# An antibody Fv against a DUF3775 protein

Our target is a DUF3775 domain-containing protein from Ectothiorhodospiraceae, possibly a single domain of it: MLQISPNLVCWFISHVREFHAQEDVMLPDEPDHQNETWIDEALEEHADNVVYLELKNTVEELEPELQANMVALMWLGRGDYSEDEWDLALEEAKSNWTPRTADYLLATPMGADYLAEGLAMLGHSCEDD

Our starting Fv, numbered sequentially along each chain, is: VH: QVQLVQSGSELKKPGASVKVSCKASGYTFTSHNIHWVRQAPGQGLEWMGWIFTKFAIPTYADDFKGRFVFSLDTSVSTAYLQISSLKAEDTAVYYCARRDSKTLALDYWGQGTLVTVSS VL: DIVMTQSPLSLPVTPGEPASISCKSSQSYVDPDSGIDYIAWYLQKPGQSPQLLIYWASTRYSGVPDRFSGSGSGTDFTLKISRVEAEDVGVYYCKQSLFDNAFGQGTKLEIK

The two are predicted to dock like this:
């Protein structure tokens, strides 16, 4: 069962889309949750970007289990797991958790779309009004 | 200087409600989450859950889903624990504690609030 | 759910002697990058709130005397006091902080 508030995920989705839409943001095609060199290369030049910092700080303020919920949700939407495999995806995300989880989420190029799809698979949607 | 100052002790009858306050000072309130910990008389520490202060979103340990409600008022840097339908077994000291986001440890604690439920 | 099991539950110690407290976790979650165990140790002195002693299993919190040391990894953790002083009396708790946020049962340290 999804433990993180869907409204919080929707907030994150909209802000990641804003960050990725900035012209000087370049993201690699091959994200890896545990490869911090890849994360560093993807995000190195954004240390003073206001949207990046707000997103990073918000995710890092979440308890680790909720950060793992976001990763599992993204993996669901990416197609690595079906909706019947939520508990398996969540346990794998917990086992692979690092203090760089916010950066992994932010550096994943399709991350917002994966999160939105994962929410939809679990019966939630991001409503605008 | 970081401080968490809790409201005073409470004496209640079964079936009543209580609201414990935890006022934070010396840091930006929404930069750290607040955890709640219970200690019944002569017993150990029992983690109750936490509240995400940036968005006022609570998470409860399984045993505390129901009659226990975490809330906050960011305008006065205060977290609240409300307990409804009080039972004698709710008699305990209730602590608020600040979580450090890097170490994940509870680095500052309130002084505790004794809630006594007596028929 | 993670269960933290402490031993002993009561620890009478002669002043100046060492003390050792064991904490065992039913499950291990270790940061795969750094190998950090998110285990903390707290001391609750008589009539006081708990106070943080150790985080990340082995790192002393600011202001904690160096006679306190933490060790261990995976599922087995230890708090040691090299020379117990009278002010060290109280109940010691270990706590897992990464997932499930469980406290151990507490170990009451007393001076004989």
């Amino acid at each position: 069962m999804l433990q993180i508030s869907p409204n919080l995920v929707c907030w994150f989705i909209s802000h990641v889309r804003e960050f990725h839409a900035q012209e000087d943001v370049m993201l690699p095609d091959e994200p890896d949750h545990q490869n911090e060199t890849w994360i560093d290369e993807a995000l190195e030049e954004h240390a003073d970007n206001v949207v990046y910092l707000e997103l990073k700080n918000t995710v890092e303020e979440l308890e680790p289990e909720l950060q793992a919920n976001m990763v599992a949700l993204m993996w669901l939407g990416r197609g690595d797991y079906s909706e019947d495999e939520w508990d398996l995806a969540l346990e794998e995300a917990k086992s692979n958790w690092t203090p760089r989880t916010a950066d992994y989420l932010l550096a994943t190029p399709m991350g917002a779309d994966y999160l939105a799809e994962g929410l939809a698979m679990l019966g939630h949607s991001c409503e605008d009004d | 200087q970081v401080q968490l100052v809790q409201s005073g002790s409470e004496l209640k009858k079964p079936g009543a409600s209580v609201k414990v306050s935890c006022k934070a000072s010396g840091y930006t309130f929404t930069s750290h989450n607040i955890h709640w910990v219970r200690q019944a008389p002569g017993q150990g520490l029992e983690w109750m859950g936490w509240i995400f202060t940036k968005f006022a979103i609570p998470t409860y340990a399984d045993d505390f889903k129901g009659r226990f409600v975490f809330s906050l008022d960011t305008s006065v840097s205060t977290a609240y624990l409300q307990i409804s339908s009080l039972k004698a077994e709710d008699t305990a000291v209730y602590y608020c504690a600040r979580r450090d986001s890097k170490t994940l440890a509870l680095d500052y604690w309130g002084q505790g609030t004794l809630v006594t439920v007596s028929s | 759910d993670i269960v933290m099991t402490q031993s002993p539950l009561s620890l009478p110690v002669t002043p100046g002697e060492p003390a050792s407290i064991s904490c065992k976790s039913s499950q291990s979650y270790v940061d795969p990058d750094s190998g950090i165990d998110y285990i903390a140790w707290y001391l609750q002195k008589p009539g006081q709130s708990p106070q943080l002693l150790i985080y990340w299993a082995s790192t002393r919190y600011s202001g904690v005397p160096d006679r306190f040391s933490g060790s261990g990894s995976g599922t087995d953790f230890t708090l040691k006091i090299s020379r117990v002083e009278a002010e060290d009396v109280g109940v010691y708790y270990c706590k897992q902080s990464l997932f499930d946020n469980a406290f151990g049962q507490g170990t009451k340290l007393e001076i004989k």

The site is largely helical. It includes an acidic stretch around E61 and E63, the nonpolar L8, P64 and L66, and a region running from E91 to W97. VH covers the L8 and E61 side, VL covers the W97 side, and both meet at P64. All structures and binding effects here are computed, judged from how a predicted interface scores, and none is measured. Each candidate is built on the best design so far, the template, and compared with it.

## The periphery and the P64 region

We begin with VH T103->K and VL S34->N, a pair predicted to be beneficial. Neither position holds a steady contact, before or after. Elsewhere, VH F52 picks up target T58 while a few packing contacts drop away, so the contacts offer no clear explanation. Both changes enter the template.

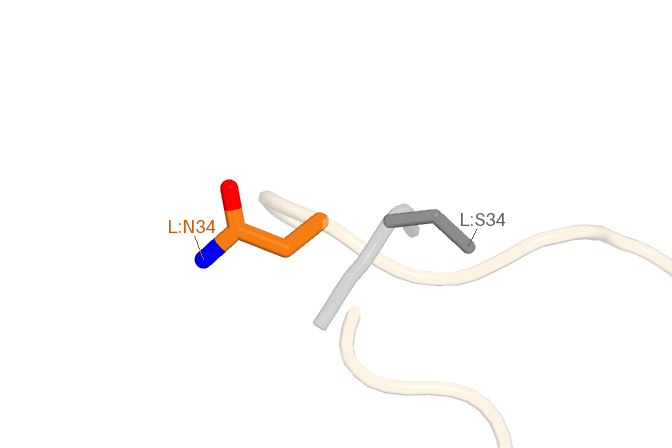
VL S34->N has no target residue near enough to draw; close-ups show old side chains in gray, new ones in orange and target residues in blue. In every panel, a dashed line is a polar contact in that particular model; the discussion ignores those that don't recur across predictions.

With VH H35->T and VL F99->K, predicted affinity decreases sharply. In the template, H35 hydrogen-bonds to target E63, and F99 lies against P64, E65, K94 and W97. The candidate cannot be placed reliably. Threonine may be too short to reach E63, and lysine lacks a flat face for packing.

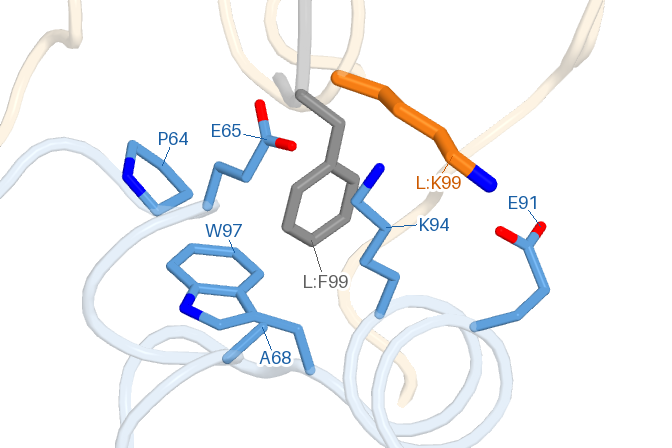
VL F99->K is overlaid on the template's pose, with target P64, E65, K94 and W97.

## CDR-H2 and its neighbors

Now take VH T30->K, VH F52->M and VL S97->I. This candidate is far inferior by the score. F52 touches target L8, T58, E61 and L62, whereas methionine keeps only L62. K30 just grazes E61, as threonine did, and I97 loses serine's faint contact with E63 and P64. VH W50 also leaves L62, and VH K54 loses a salt bridge to target E54. Thinner contact may contribute, but we cannot single out one change.

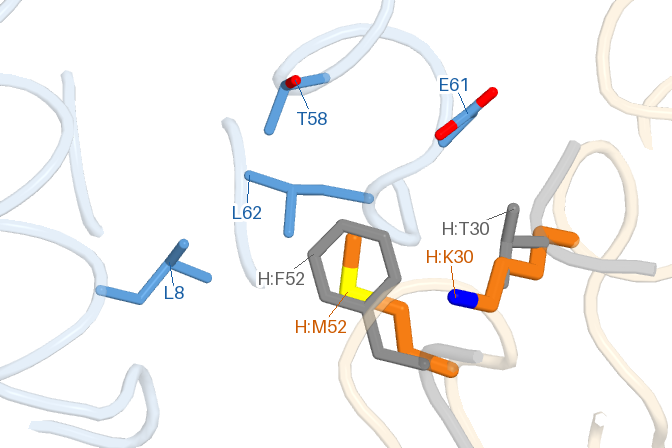
VH F52->M and T30->K are shown with target L8, T58, E61 and L62.

Predicted affinity increases with VH H32->Y and VH F52->D. Position 32 makes no steady contact either way, and D52 only brushes target E61, L62 and L66. So lost packing at 52 is not in itself decisive. The neighbors may explain the gain: VH N33 adds a hydrogen bond to E63, VH K54 trades E54 for E61, and VH F55 trades W11 for L62. We carry both changes forward.

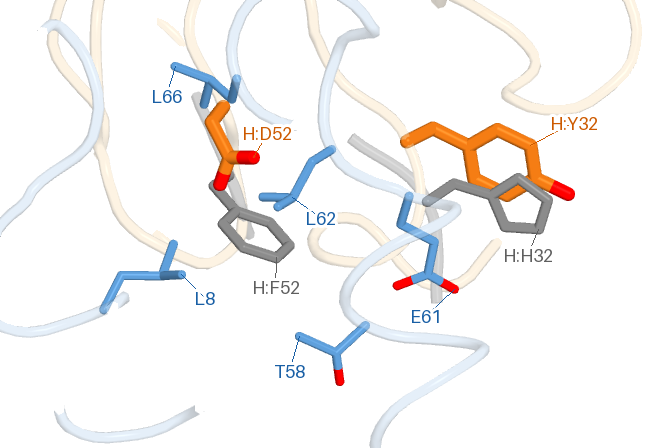
VH F52->D and H32->Y appear with target L8, T58, E61, L62 and L66.

Combining VH N33->K, VH W50->M and VL L98->I is predicted to be strongly deleterious. N33 normally hydrogen-bonds to target E63 and the E61 backbone, W50 covers E63 and L66, and L98 rests on P64 and W97. With all three replaced, no dependable binding mode emerges. Lysine may suit the charge here without reproducing the geometry of a short amide.

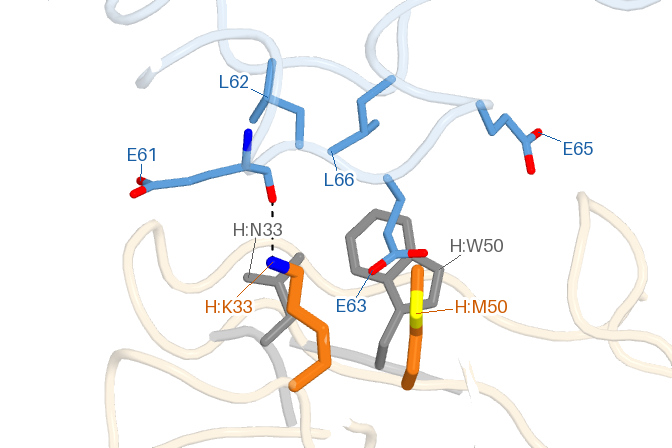
VH N33->K and W50->M are shown with target E61, E63 and L66.

VH F55->N, S101->D and L104->P together score far below the template. We give up the F55 ring on target L8, T58 and L62, and the leucine on P64. We also put a negative charge where serine skims E60 and E61. Any of these could hurt, and the predicted complex is too uncertain to say more.

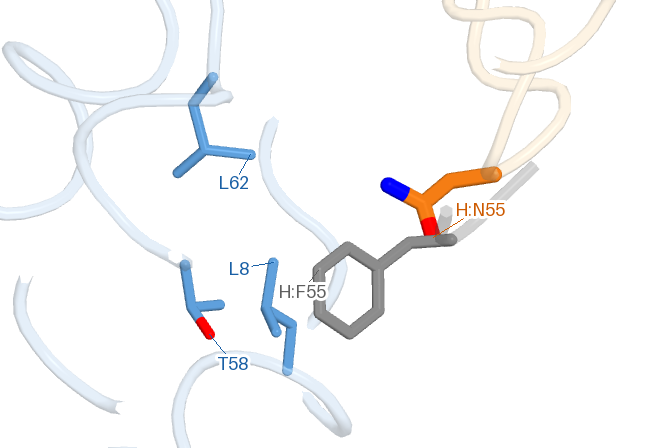
VH F55->N is drawn with target L8, T58 and L62.

Next come VH F55->W, VL Y29->R and VL N101->Q, and the set is superior by the score. Tryptophan keeps target L8 and exchanges T58 and L62 for W11, plausibly a good partner for its broad ring. Y29 leaned on K94, whereas arginine forms a salt bridge with E91, despite the like charge of K94 nearby. Q101 adds only a slight touch on E63. The credit cannot be divided, and all three join the template.

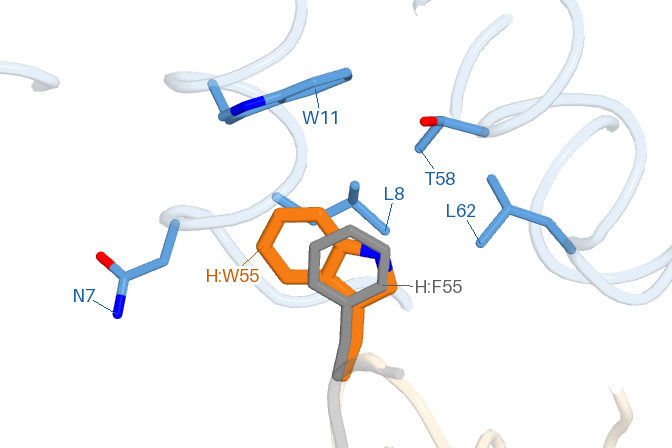
VH F55->W is shown with target L8, W11, T58 and L62.

For VH W55->I with VH I57->Q, predicted affinity decreases. Isoleucine at 55 holds target L8 but loses W11. At 57, packing on S5 and L66 gives way to hydrogen bonds with the Q3 and S5 backbone, and VH N33 loses its bond to the E61 backbone. The new polar contacts apparently do not repay these losses.

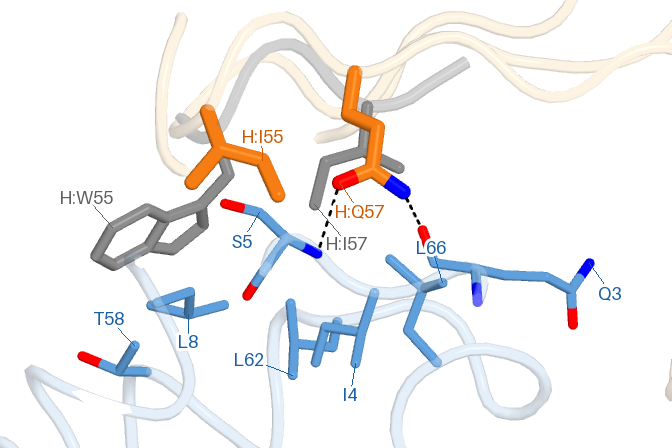
VH I57->Q and W55->I appear with target Q3, S5, L8 and L66.

## The charged rim and the center

The pair VH S31->K and VL R29->K is predicted to be neutral. K31 turns a marginal contact with target E61 into a salt bridge, while K29 loses arginine's bridge to E91. The two effects may cancel, or both exposed bridges may be worth little. The template stays as it is.

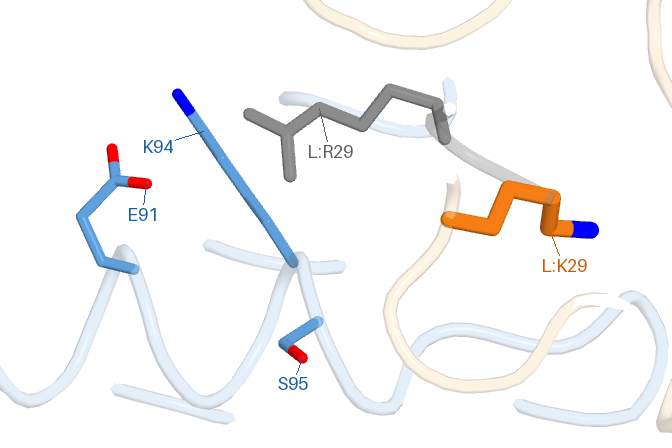
VL R29->K is shown with target E91, K94 and S95.

A large predicted drop in affinity follows VH W50->Y and VL L98->Y. Tryptophan's packing on target E63 and L66 and leucine's on P64 and W97 are both at stake, and the candidate has no trustworthy placement. Alongside the earlier methionine and isoleucine, this suggests that at least one of these positions needs a particular shape.

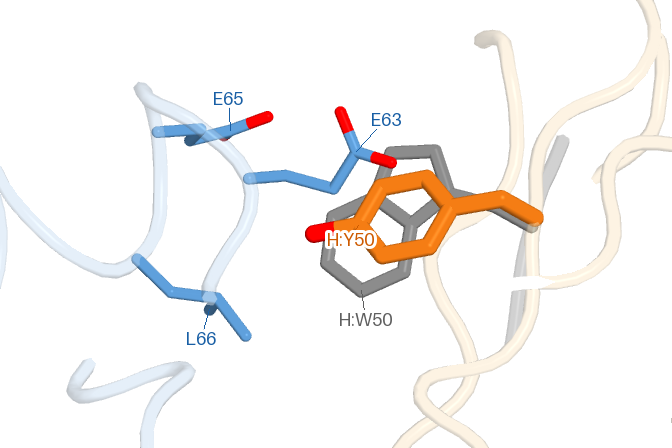
VH W50->Y is drawn with target E63, E65 and L66.

VH K54->R with VL I36->V leaves the score about level. Arginine hydrogen-bonds to target T58, which lysine hardly reaches in this template, and valine loses a faint touch on P99. VL D33 gains packing on T98 but comes close to the similarly charged E36. These small shifts seem to balance, and we keep neither change.

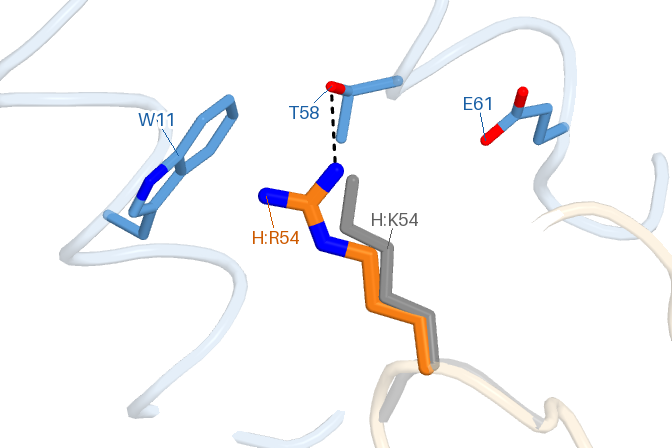
VH K54->R appears with target W11, T58 and E61.

Consider VH R99->N and VL F99->Y, which prove far inferior by the score. Asparagine still hydrogen-bonds to target E63, but arginine's salt bridge and packing are gone. Tyrosine keeps P64, E65 and K94 and adds a bond to the K94 backbone, yet loses A68 and W97. VH also gains contacts with I4, E60 and E61, so the central contacts probably matter more than these additions.

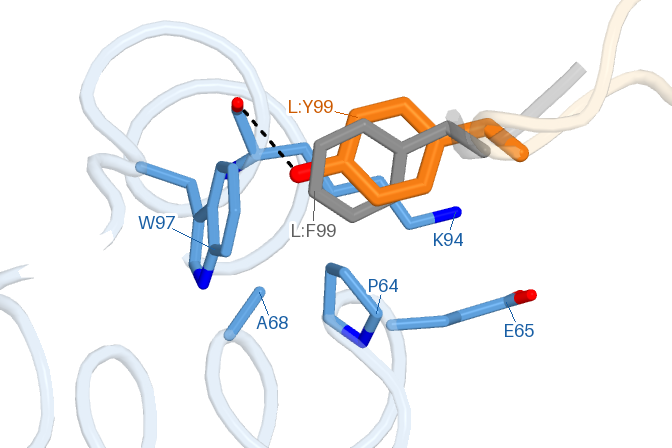
VL F99->Y is shown with target P64, E65, A68, K94 and W97.

## The L8 patch and the VL loops

VH W55->Y plus VL F99->D is predicted to be highly deleterious. Position 55 loses the large ring that spans target L8 and W11, and VL 99 loses its ring by P64 and W97 while bringing a negative charge near E65. No convincing complex is found, so we cannot judge tyrosine separately.

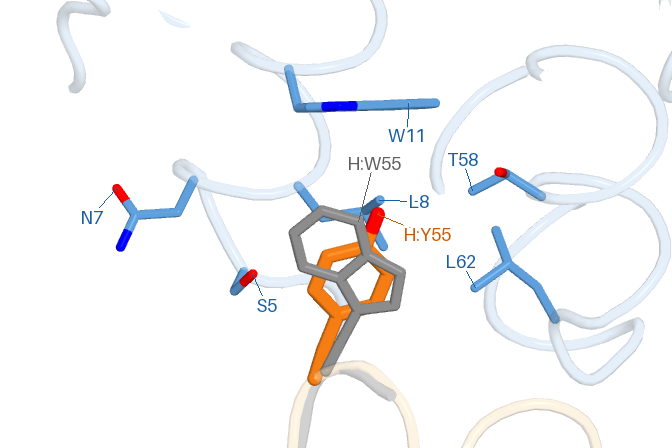
VH W55->Y is overlaid on the template's pose, with target L8, W11, T58 and L62.

With VH W55->V, VH S101->R and VL D31->N, predicted affinity falls steeply. Valine holds neither target L8 nor W11. R101 packs against E61, which serine only skimmed, and N31 gains light touches around W97. Meanwhile, VH N33 loses the E61 backbone, H35 loses E63 and I57 loses L66, suggesting a wider loosening of VH.

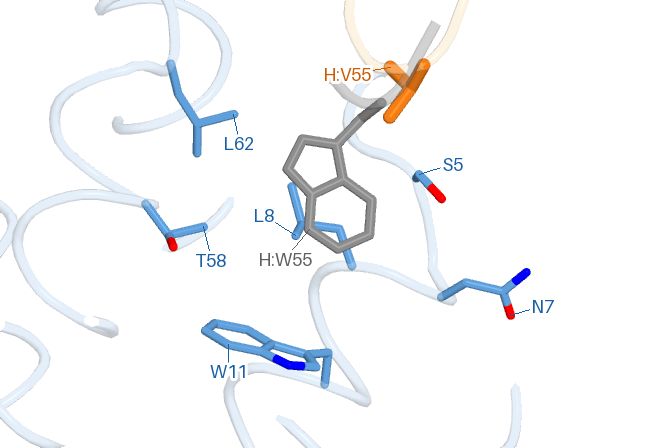
VH W55->V is drawn with target L8, W11, T58 and L62.

The combination of VH W55->I, VL R29->Y and VL N34->D is inferior by the score. Isoleucine again keeps target L8 without W11. Y29 loses the E91 bridge, and position 34 stays out of contact. The VH N33 bond to E61 disappears, as do the contacts of VH I57 with L66 and VL F99 with A68. Both candidates carrying I55 lose W11 and that bond, hinting that the larger ring helps seat VH.

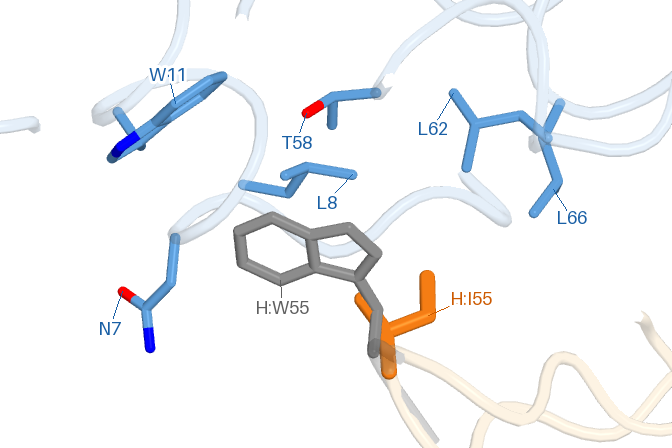
VH W55->I appears with target L8, W11 and L66.

VH D52->L with VL R29->K is predicted to be deleterious. Leucine packs on target L66, which aspartate only brushed, but VH I57 loses L66 and VL F99 loses A68. K29 again misses E91. Leucine may be displacing its neighbor, although the lost bridge, with no new one to offset it, could also be responsible.

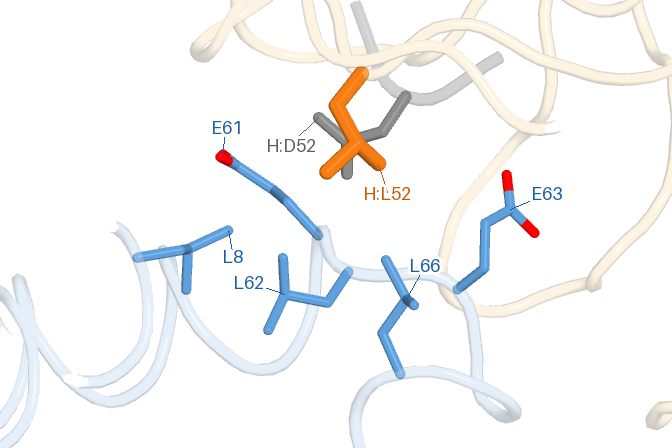
VH D52->L is shown with target E61, L62 and L66.

## The whole interface

Our best design carries VH H32->Y, F52->D, F55->W and T103->K, with VL Y29->R, S34->N and N101->Q. It scores far above the start, and its interface is predicted with confidence: VH: QVQLVQSGSELKKPGASVKVSCKASGYTFTSYNIHWVRQAPGQGLEWMGWIDTKWAIPTYADDFKGRFVFSLDTSVSTAYLQISSLKAEDTAVYYCARRDSKKLALDYWGQGTLVTVSS VL: DIVMTQSPLSLPVTPGEPASISCKSSQSRVDPDNGIDYIAWYLQKPGQSPQLLIYWASTRYSGVPDRFSGSGSGTDFTLKISRVEAEDVGVYYCKQSLFDQAFGQGTKLEIK

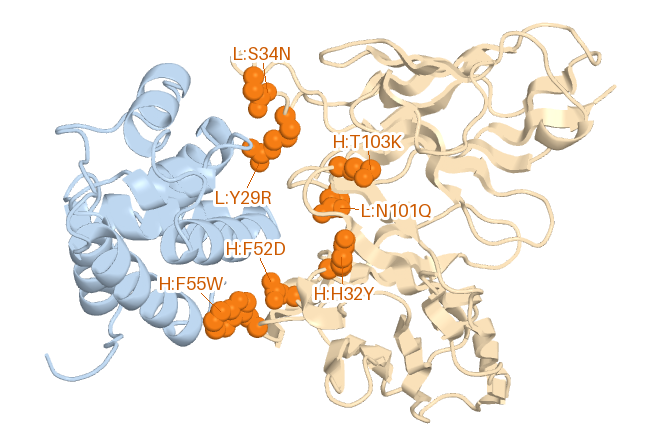
The complex shows the target in pale blue and the Fv in pale orange, with side chains that differ from the start as orange spheres.

So what does this target want? Every candidate combines changes, so our reading of single positions is an inference. The predictions favor a polar cluster around target E63: VH N33 and H35 for hydrogen bonds, R99 for a salt bridge, and W50 packing alongside. Around target P64 and W97, they favor the nonpolar VH L104, VL L98 and VL F99, with VL Y38 also against W97.

At the edges, they favor a large aromatic at VH 55 to span L8 and W11, a nonpolar VH I57 on L66, aspartate at VH 52 and, more tentatively, VL R29 reaching E91. They argue against shrinking VH 55, putting a charge or hydroxyl on VL 99, and trading central contacts for extra bonds at the rim.